# Substitutions in a minibinder directed at a Methanomethylophilus SIS domain protein

The target is an SIS domain-containing protein from Methanomethylophilus, possibly represented here by a single domain.

Target sequence: MIPRLREYQSGIEDENSEAWNVANAVDGKVPVIYGTPDMEAVAVRMKNQLNENSKMVAFSGVLPEFNHNEIVGWYDDRQRRNFIPIVINDNSLEEIDKMVHATTDVLSSRGLRPVYIETCGECLLERMIFGIMVGDHISLYLAAIRGVDPCNVDPITDIKSRIKGVFSKRMFQ

Starting minibinder, 76 residues: GLVDMFFEAADAAEEDEEEDPEAVASALLDLRALIKDSGDVDILDDIDWDALEEREDEGDVRDLRAIVATLKRRAR

Modelled complex:
Amino acid sequence: MIPRLREYQSGIEDENSEAWNVANAVDGKVPVIYGTPDMEAVAVRMKNQLNENSKMVAFSGVLPEFNHNEIVGWYDDRQRRNFIPIVINDNSLEEIDKMVHATTDVLSSRGLRPVYIETCGECLLERMIFGIMVGDHISLYLAAIRGVDPCNVDPITDIKSRIKGVFSKRMFQ
Amino acid sequence: GLVDMFFEAADAAEEDEEEDPEAVASALLDLRALIKDSGDVDILDDIDWDALEEREDEGDVRDLRAIVATLKRRAR
């Protein structure tokens, strides 16, 4: 696991990587990050990192639920050109892979192709860490492209001070 | 950040032979065991979340909780 993860990190950082290409494709649009079923937490983290590091609005979702409702919105809405759908694709499960291909075919028939981040790893934990590593790098590359400081989270500090004590004990379950 | 927590745990595991066990936080020891065993989800019940929350970024711990929840669901 760890030697492979260090190798993946080196590859992400060495050149015009997938992470750099995704960052450039996202710039100027609102990203909507979908995960295959086991990648929901990875999609949520990527959204949060884009919010915090890249200083941009982003959304997340899960691919199976996507096919129940969200696909209808993406199908014909003219405003979709302002958004870029990103899929964190865990292709380790054949049935999920078939679902992803079917979803891609439907969207392609309407001239829409998501950006895909394919996972790597021999176990689920490794593939999740890989996806997080890619997403974290994308968020930092977008911060650089946008000329913003990833370390500045002043709005978070401000809101915490205004609501201090309201959620502190109820949120720890 | 979050990825660094796993690399730190791995580095601590590689130093096991000469490392003082008391120098490694209890929560980091649980992550080391998960990394070494890579599929034993029973150790995930023993994670000291309070220790992690005192040591690590709040967002990173929240995301680690979500990873753990996913691993547990898949193991059933």
């Amino acid at each position: 696991m760890i030697p492979r993860l260090r190798e993946y990190q080196s590859g992400i950082e060495d050149e015009n990587s997938e992470a750099w290409n995704v960052a450039n494709a996202v710039d100027g649009k609102v990203p909507v990050i979908y995960g295959t079923p086991d990648m929901e937490a990875v999609a949520v983290r990527m959204k949060n990192q884009l919010n915090e590091n890249s200083k941009m609005v982003a959304f997340s979702g899960v691919l199976p639920e996507f096919n129940h409702n969200e696909i209808v919105g993406w199908y014909d809405d003219r405003q979709r050109r302002n958004f870029i759908p990103i899929v964190i694709n865990d292709n380790s499960l054949e049935e999920i892979d078939k679902m992803v291909h079917a979803t891609t075919d439907v969207l392609s028939s309407r001239g829409l192709r998501p950006v895909y981040i394919e996972t790597c790893g021999e176990c689920l934990l490794e593939r999740m860490i890989f996806g997080i590593m890619v997403g974290d790098h994308i968020s930092l590359y977008l911060a650089a492209i946008r000329g913003v400081d990833p370390c500045n989270v002043d709005p978070i500090t401000d809101i915490k001070s205004r609501i201090k004590g309201v959620f502190s004990k109820r949120m720890f379950q | 950040g979050l990825v660094d927590m796993f690399f730190e745990a791995a580095d601590a595991a590689e130093e096991d032979e000469e490392e003082d066990p008391e120098a490694v936080a209890s929560a980091l020891l649980d992550l080391r065991a998960l990394i070494k065993d890579s599929g034993d989800v029973d150790i995930l019940d023993d994670i000291d979340w309070d220790a992690l929350e005192e040591r690590e970024d709040e967002g990173d711990v929240r995301d680690l909780r979500a990873i753990v929840a996913t691993l547990k669901r898949r193991a059933r």

The site is largely helical. It combines nonpolar target residues (I2, L5, L124, L125, M128, I129, I132 and M133) with charged ones (R6, D38, R45 and K160), and the binder meets it with helices 1, 2 and 5. All structures and outcomes here are computed, and none comes from an assay. Each candidate is built on the baseline, the best design so far, and substitutions are always in the binder.

## 1. E53Y and D63W

Binder E53, in helix 4, has no stable target contact, while D63, in helix 5, forms a salt bridge with target R45. With both substitutions, the target is predicted to find the binder a far looser partner. No reliable bound arrangement emerges. Trading a charge pair for a bulky indole is a plausible cause, although E53Y may contribute.

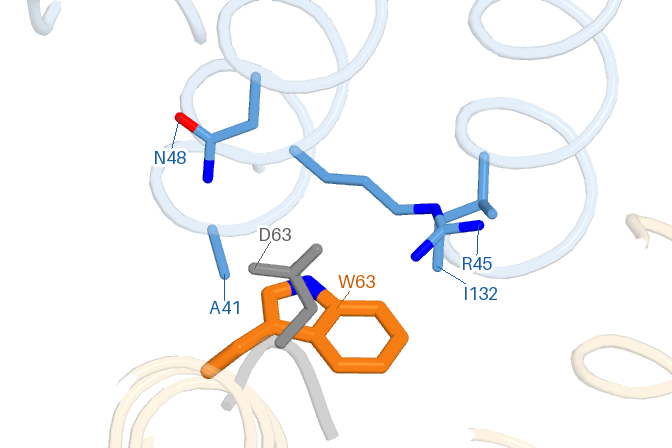
D63W near target A41, R45, N48 and I132, with the old side chain gray, the new one orange and target residues blue. Dashes in these pictures mark polar contacts in a single prediction; the discussion ignores those that don't recur across predictions.

## 2. V3L and T70V

V3, in helix 1, touches target M133, and T70, in helix 5, touches target D38 and M128. Computed binding shows a loss relative to the baseline. L3 additionally reaches target I132, V70 keeps the same neighbours, and binder I35 picks up target M1. These contacts do not explain the loss.

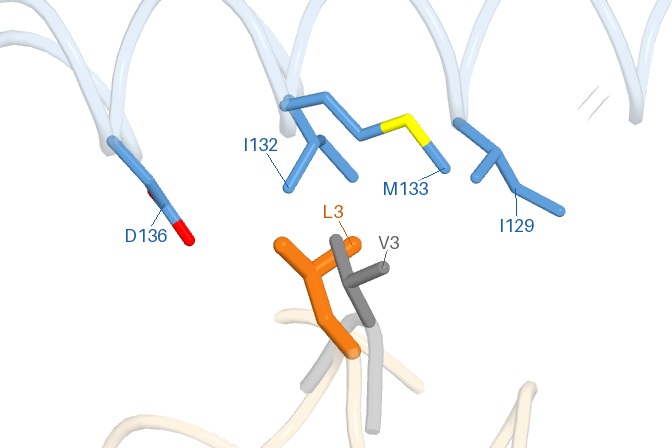
V3L beside target I129, I132, M133 and D136.

## 3. F7I and I67F

F7, in helix 1, lies against target I2, L5, R6 and M133, and I67, in helix 5, against target M128 and I132. Modelling suggests that the exchange costs much of the affinity. The binder cannot be placed with confidence. Isoleucine may underfill the space at position 7, or phenylalanine may crowd position 67.

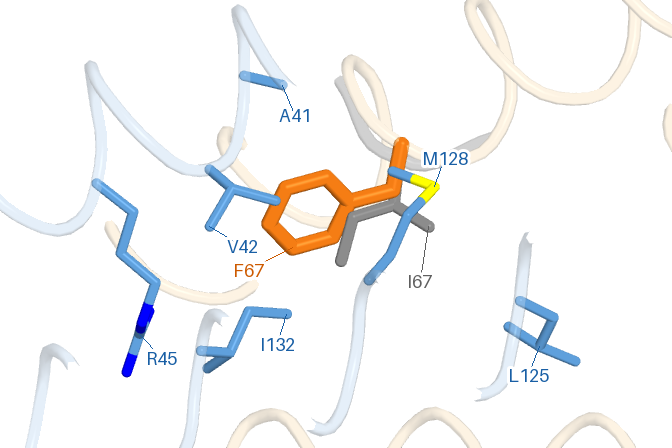
I67F among target A41, R45, L125, M128 and I132.

## 4. D63L and I67R

In the baseline, D63 pairs with target R45, and I67 rests on target M128 and I132. These substitutions are expected to give the target a much weaker partner. The bound geometry is uncertain. Leucine cannot form the salt bridge, and arginine brings charge to a nonpolar patch, so either could be responsible.

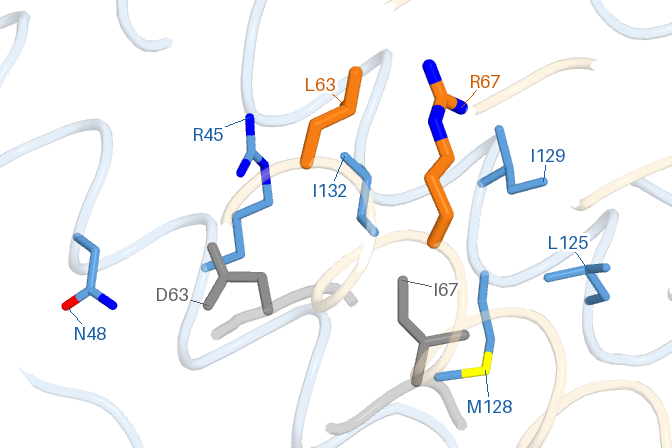
I67R and D63L laid onto the baseline pose, near target R45, M128 and I132.

## 5. F6A and L34V

F6, in helix 1, covers target L125 and I129, and L34, in helix 2, also meets L125. The predicted result is a loss of binding against the baseline. A6 only grazes target I2, and V34 has no lasting contact. The binder shifts, bringing its L31 and I35 onto target L125 while F7 leaves target M133 and I35 leaves target I2. The smaller side chains probably leave space that this rearrangement fills poorly.

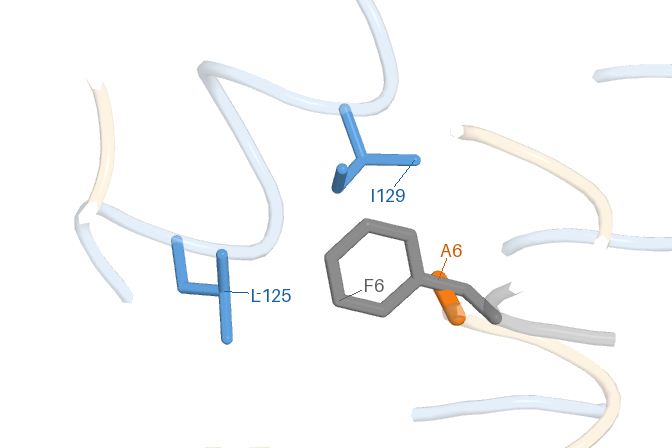
F6A with target L125 and I129.

## 6. I67E and R74P

I67 contacts target M128 and I132, while R74, further along helix 5, pairs with target D38 and leans on L124. Upon substitution, modelled affinity falls sharply. No dependable complex is found. Burying a carboxylate is generally costly, and proline both removes the positive charge and tends to disrupt helices, so both changes are suspect.

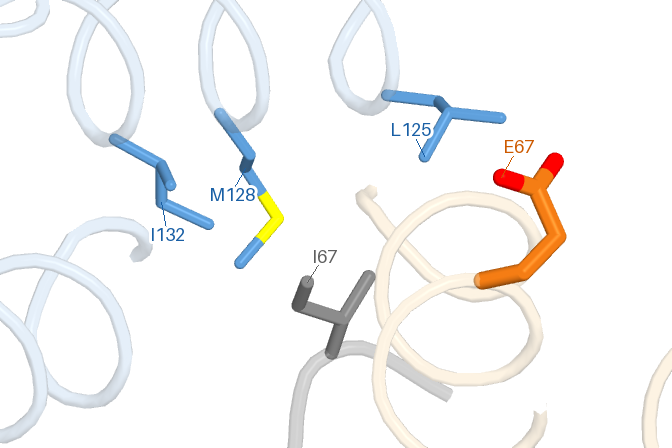
I67E superimposed on the baseline pose, beside target L125, M128 and I132.

## 7. F7K and E53V

The F7 ring sits among target I2, L5, R6 and M133, whereas E53 makes no regular contact. The target is predicted to find this variant a looser partner. Neither new residue engages it, and the binder shifts, separating F6 from target L125 and I35 from target I2. Loss of the ring's packing is the likelier cause.

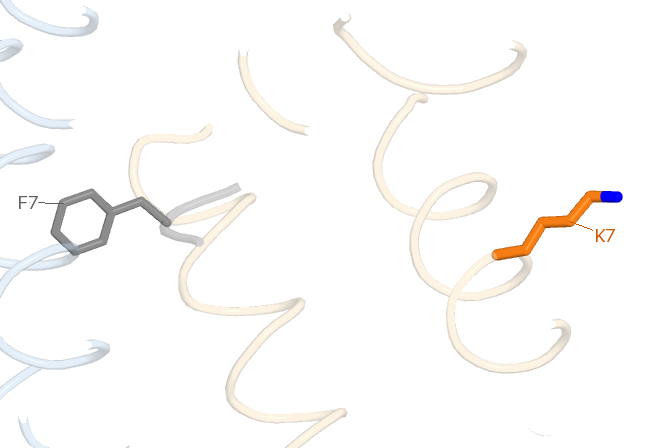
F7K with the old binder laid onto the new pose and no target residue near enough to draw.

## 8. V3Y and R62L

V3 touches target M133, and R62, in helix 5, only brushes target N48. Computed binding shows a large loss relative to the baseline. Y3 contacts target M133 and D136, L62 makes no stable contact, and binder L34 leaves target L125. Tyrosine may be too large here, which would also fit V3L, but neither substitution is tested alone.

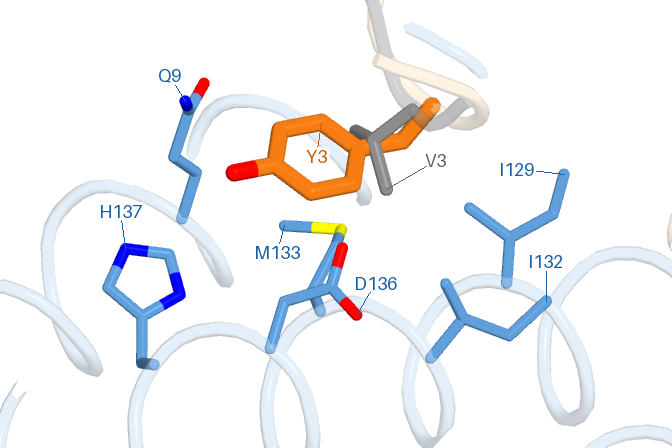
V3Y among target Q9, I132, M133 and D136.

## 9. A66Y and R74Q

A66, in helix 5, lightly touches target A41, and R74 engages target D38 and L124. Modelling suggests a large drop in affinity. Y66 hydrogen-bonds to target E40 and lies against E40, A41 and V44, and binder I35 gains target M1. Q74 keeps L124 but loses the salt bridge to D38. That loss, or the bulk of tyrosine, may outweigh the added contacts.

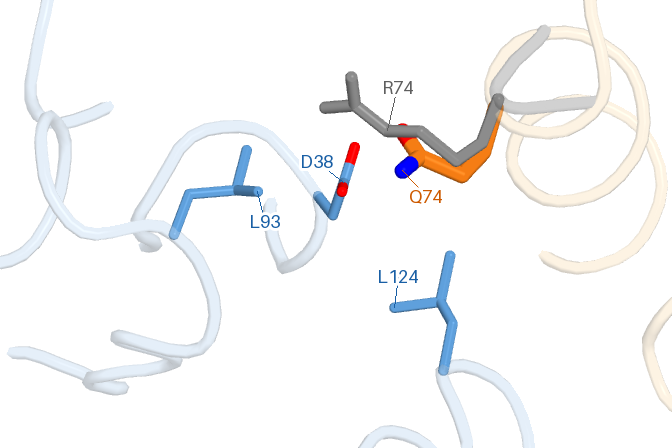
R74Q near target D38, L93 and L124.

## 10. L2F and F7Y

L2, in helix 1, rests on target R45 and I132, and F7 on target I2, L5, R6 and M133. With these substitutions, the target is predicted to find a tighter partner, and both are carried forward.

F2 keeps the same neighbours. Y7 gives up target M133 but hydrogen-bonds to target Q9 and the L5 backbone. Elsewhere, binder F6 leaves target L125, and E58 loses its salt bridge to target K160. The gain could come from the hydrogen bonds or from a broad ring lying against R45 and I132.

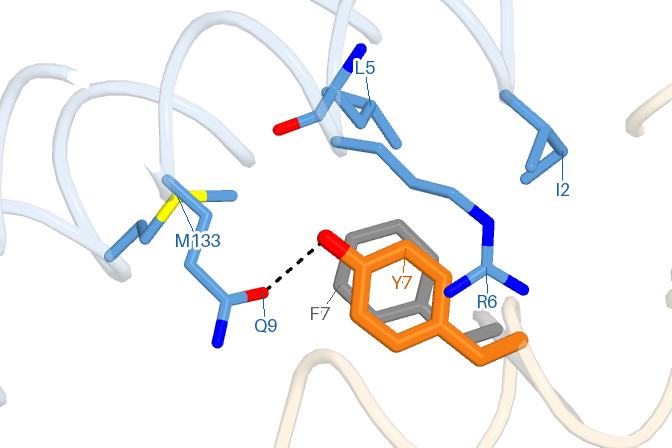
F7Y with target I2, L5, R6, Q9 and M133.

## 11. F6I and T70W

In the new baseline, F6 touches target I129, and T70 touches target D38 and M128. The computed result is a large loss of binding. The model finds no convincing placement. Tryptophan may not fit the space threonine occupies, and branched isoleucine may replace the flat ring poorly.

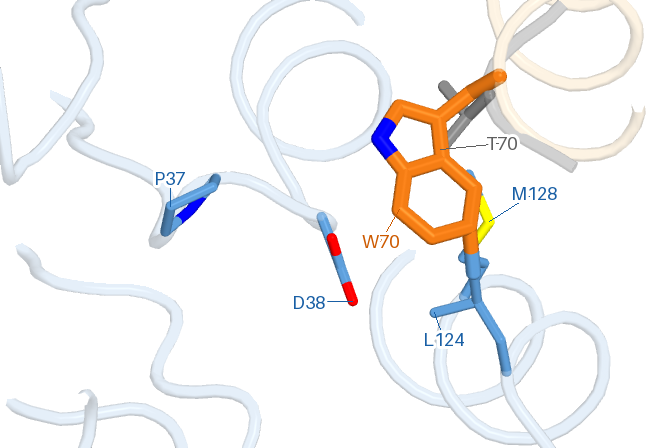
T70W beside target P37, D38, L124 and M128.

## 12. F2E and T70K

F2 lies on target R45 and I132, and T70 on target D38 and M128. Modelling indicates that the binder loses affinity. It adopts a different pose, in which K70 keeps both neighbours and forms a salt bridge with D38, but E2 has no stable contact. The new charge pair probably cannot make up for the lost aromatic packing.

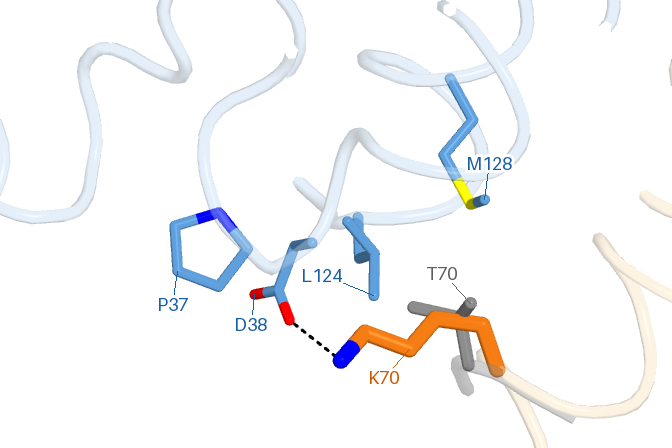
T70K near target P37, D38, L124 and M128.

## 13. A25G and A66I

A25 is a loop residue without lasting target contact, and A66 just reaches target A41. The target is expected to find this variant a tighter partner, so both substitutions join the baseline. I66 now packs against A41, while G25 stays off the interface. Better nonpolar filling at position 66 is the likely reason, although an effect of the loop is not excluded.

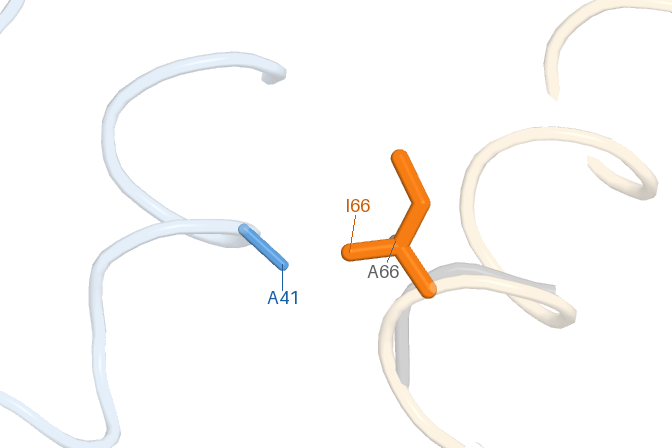
A66I next to target A41.

## 14. F6K and T70L

In this baseline, F6 contacts target I129, and T70 contacts target M128. Predicted binding falls far below that of the baseline. No trustworthy pose results. Lysine seems ill suited to the nonpolar surface at I129, and leucine may also fit poorly at position 70.

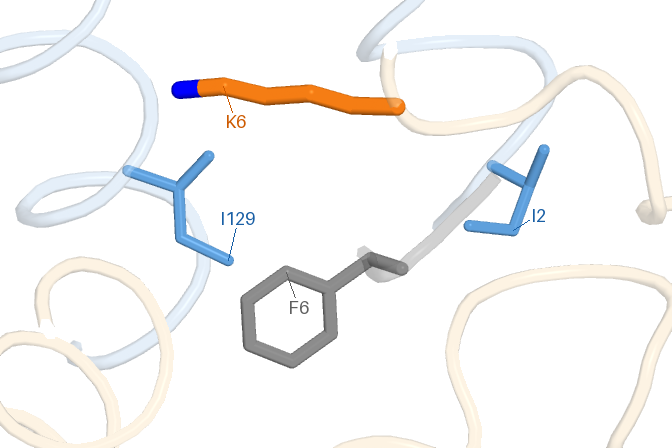
F6K laid onto the baseline pose, with target I2 and I129.

## 15. I35S and S38H

I35, in helix 2, now rests on target M1 and I2, and loop residue S38 on target L125. Modelling suggests that the binder loses much of its affinity. S35 only skims target C123 and E126, and H38 makes no stable contact, although binder F6 gains target M1. Lost packing at the target's N-terminus and at L125 probably underlies the decline.

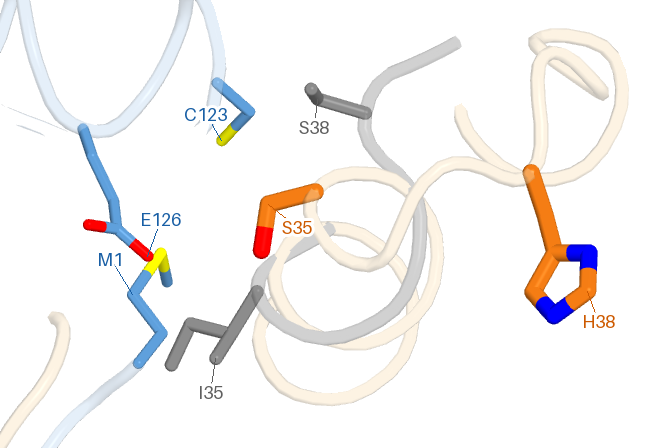
I35S and S38H near target M1, C123 and E126, with the old binder laid onto the new pose.

## 16. Y7F and S38P

Y7 lies against target I2, L5 and R6 and hydrogen-bonds to Q9 and the L5 and R6 backbone. Binder S38 touches target L125. The target is predicted to find an essentially unchanged partner, and the baseline is kept.

F7 and P38 preserve the packing, but the hydrogen bonds disappear. Unless proline compensates, those bonds appear to add little, perhaps because they merely replace bonds to water. This hints, without isolating it, that L2F contributes to the gain in candidate 10.

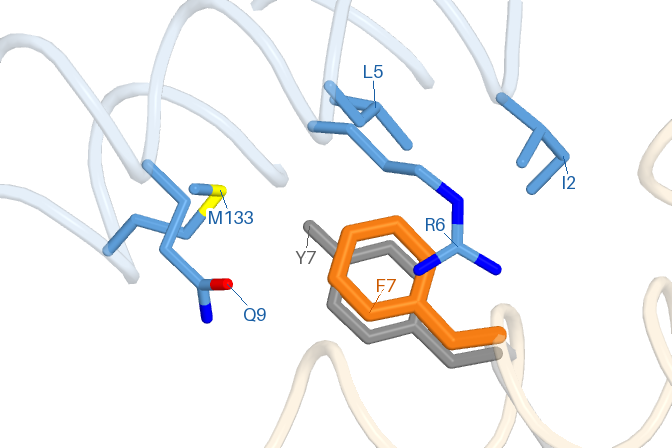
Y7F with target I2, L5, R6, Q9 and M133.

## 17. L34G and I43D

L34 contacts target L125, while I43, in helix 3, has no regular target contact. Computed binding shows a large loss against the baseline. Neither new residue engages the target, and binder I35 and S38 lose target I2 and L125, respectively. Glycine removes a packing side chain and may loosen helix 2, while aspartate could disturb the binder's own fold.

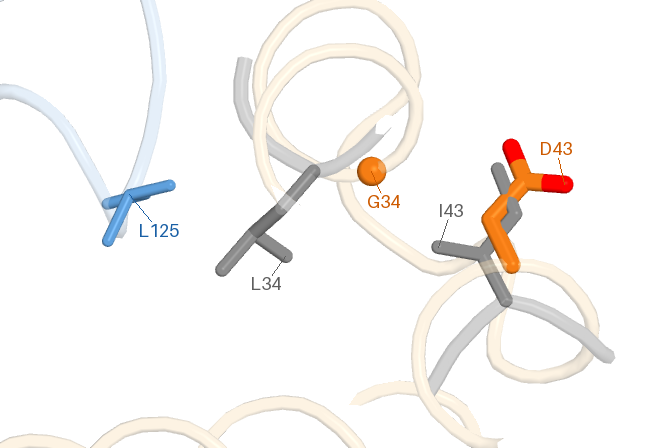
L34G and I43D, with target L125.

## The resulting design and the target's preferences

The best design is candidate 13, which carries L2F, F7Y, A25G and A66I. It is predicted to bind far better than the starting design, with a confidently modelled interface.

Final sequence: GFVDMFYEAADAAEEDEEEDPEAVGSALLDLRALIKDSGDVDILDDIDWDALEEREDEGDVRDLRIIVATLKRRAR

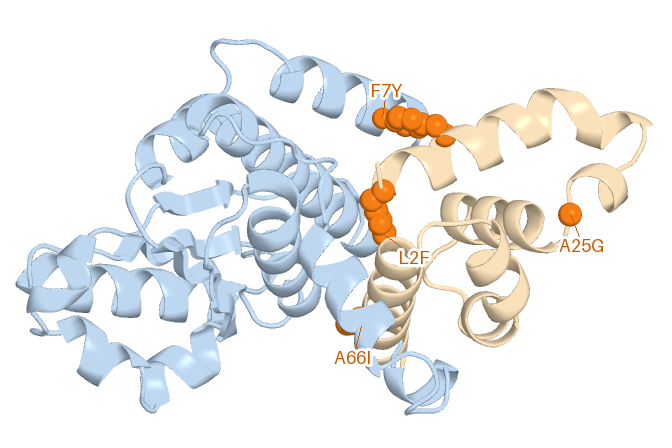
The final complex, with the target pale blue, the binder pale orange and side chains that differ from the start as orange spheres.

The predictions favor a nonpolar core with closely matched side-chain sizes. In helix 1, this means aromatic rings at position 2 (against target R45 and I132), position 6 (target I129) and position 7 (target I2, L5 and R6), where tyrosine and phenylalanine both appear to serve. A compact valine suits position 3. In helix 2, L34 and I35 cover target L125, M1 and I2. In helix 5, I66 meets target A41, I67 and the small T70 meet target M128, and L71 meets target L124 and L125.

Around this core, the favored design pairs opposite charges: binder D11 with target R6, E58 with target K160, D60 and D63 with target R45, and R74 with target D38. Of these binder residues, only D63 and R74 are varied.

Because substitutions come in pairs, the rules for single positions remain inferences. The predictions argue against charge at binder positions 2, 6, 7 and 67, smaller side chains at 6, 7, 34 and 35, extra bulk at 3, 67 and 70, and removal of the salt bridges at 63 and 74. They favor adding nonpolar volume where contact is slight, as with isoleucine at 66, while keeping the existing packing and charge pairs.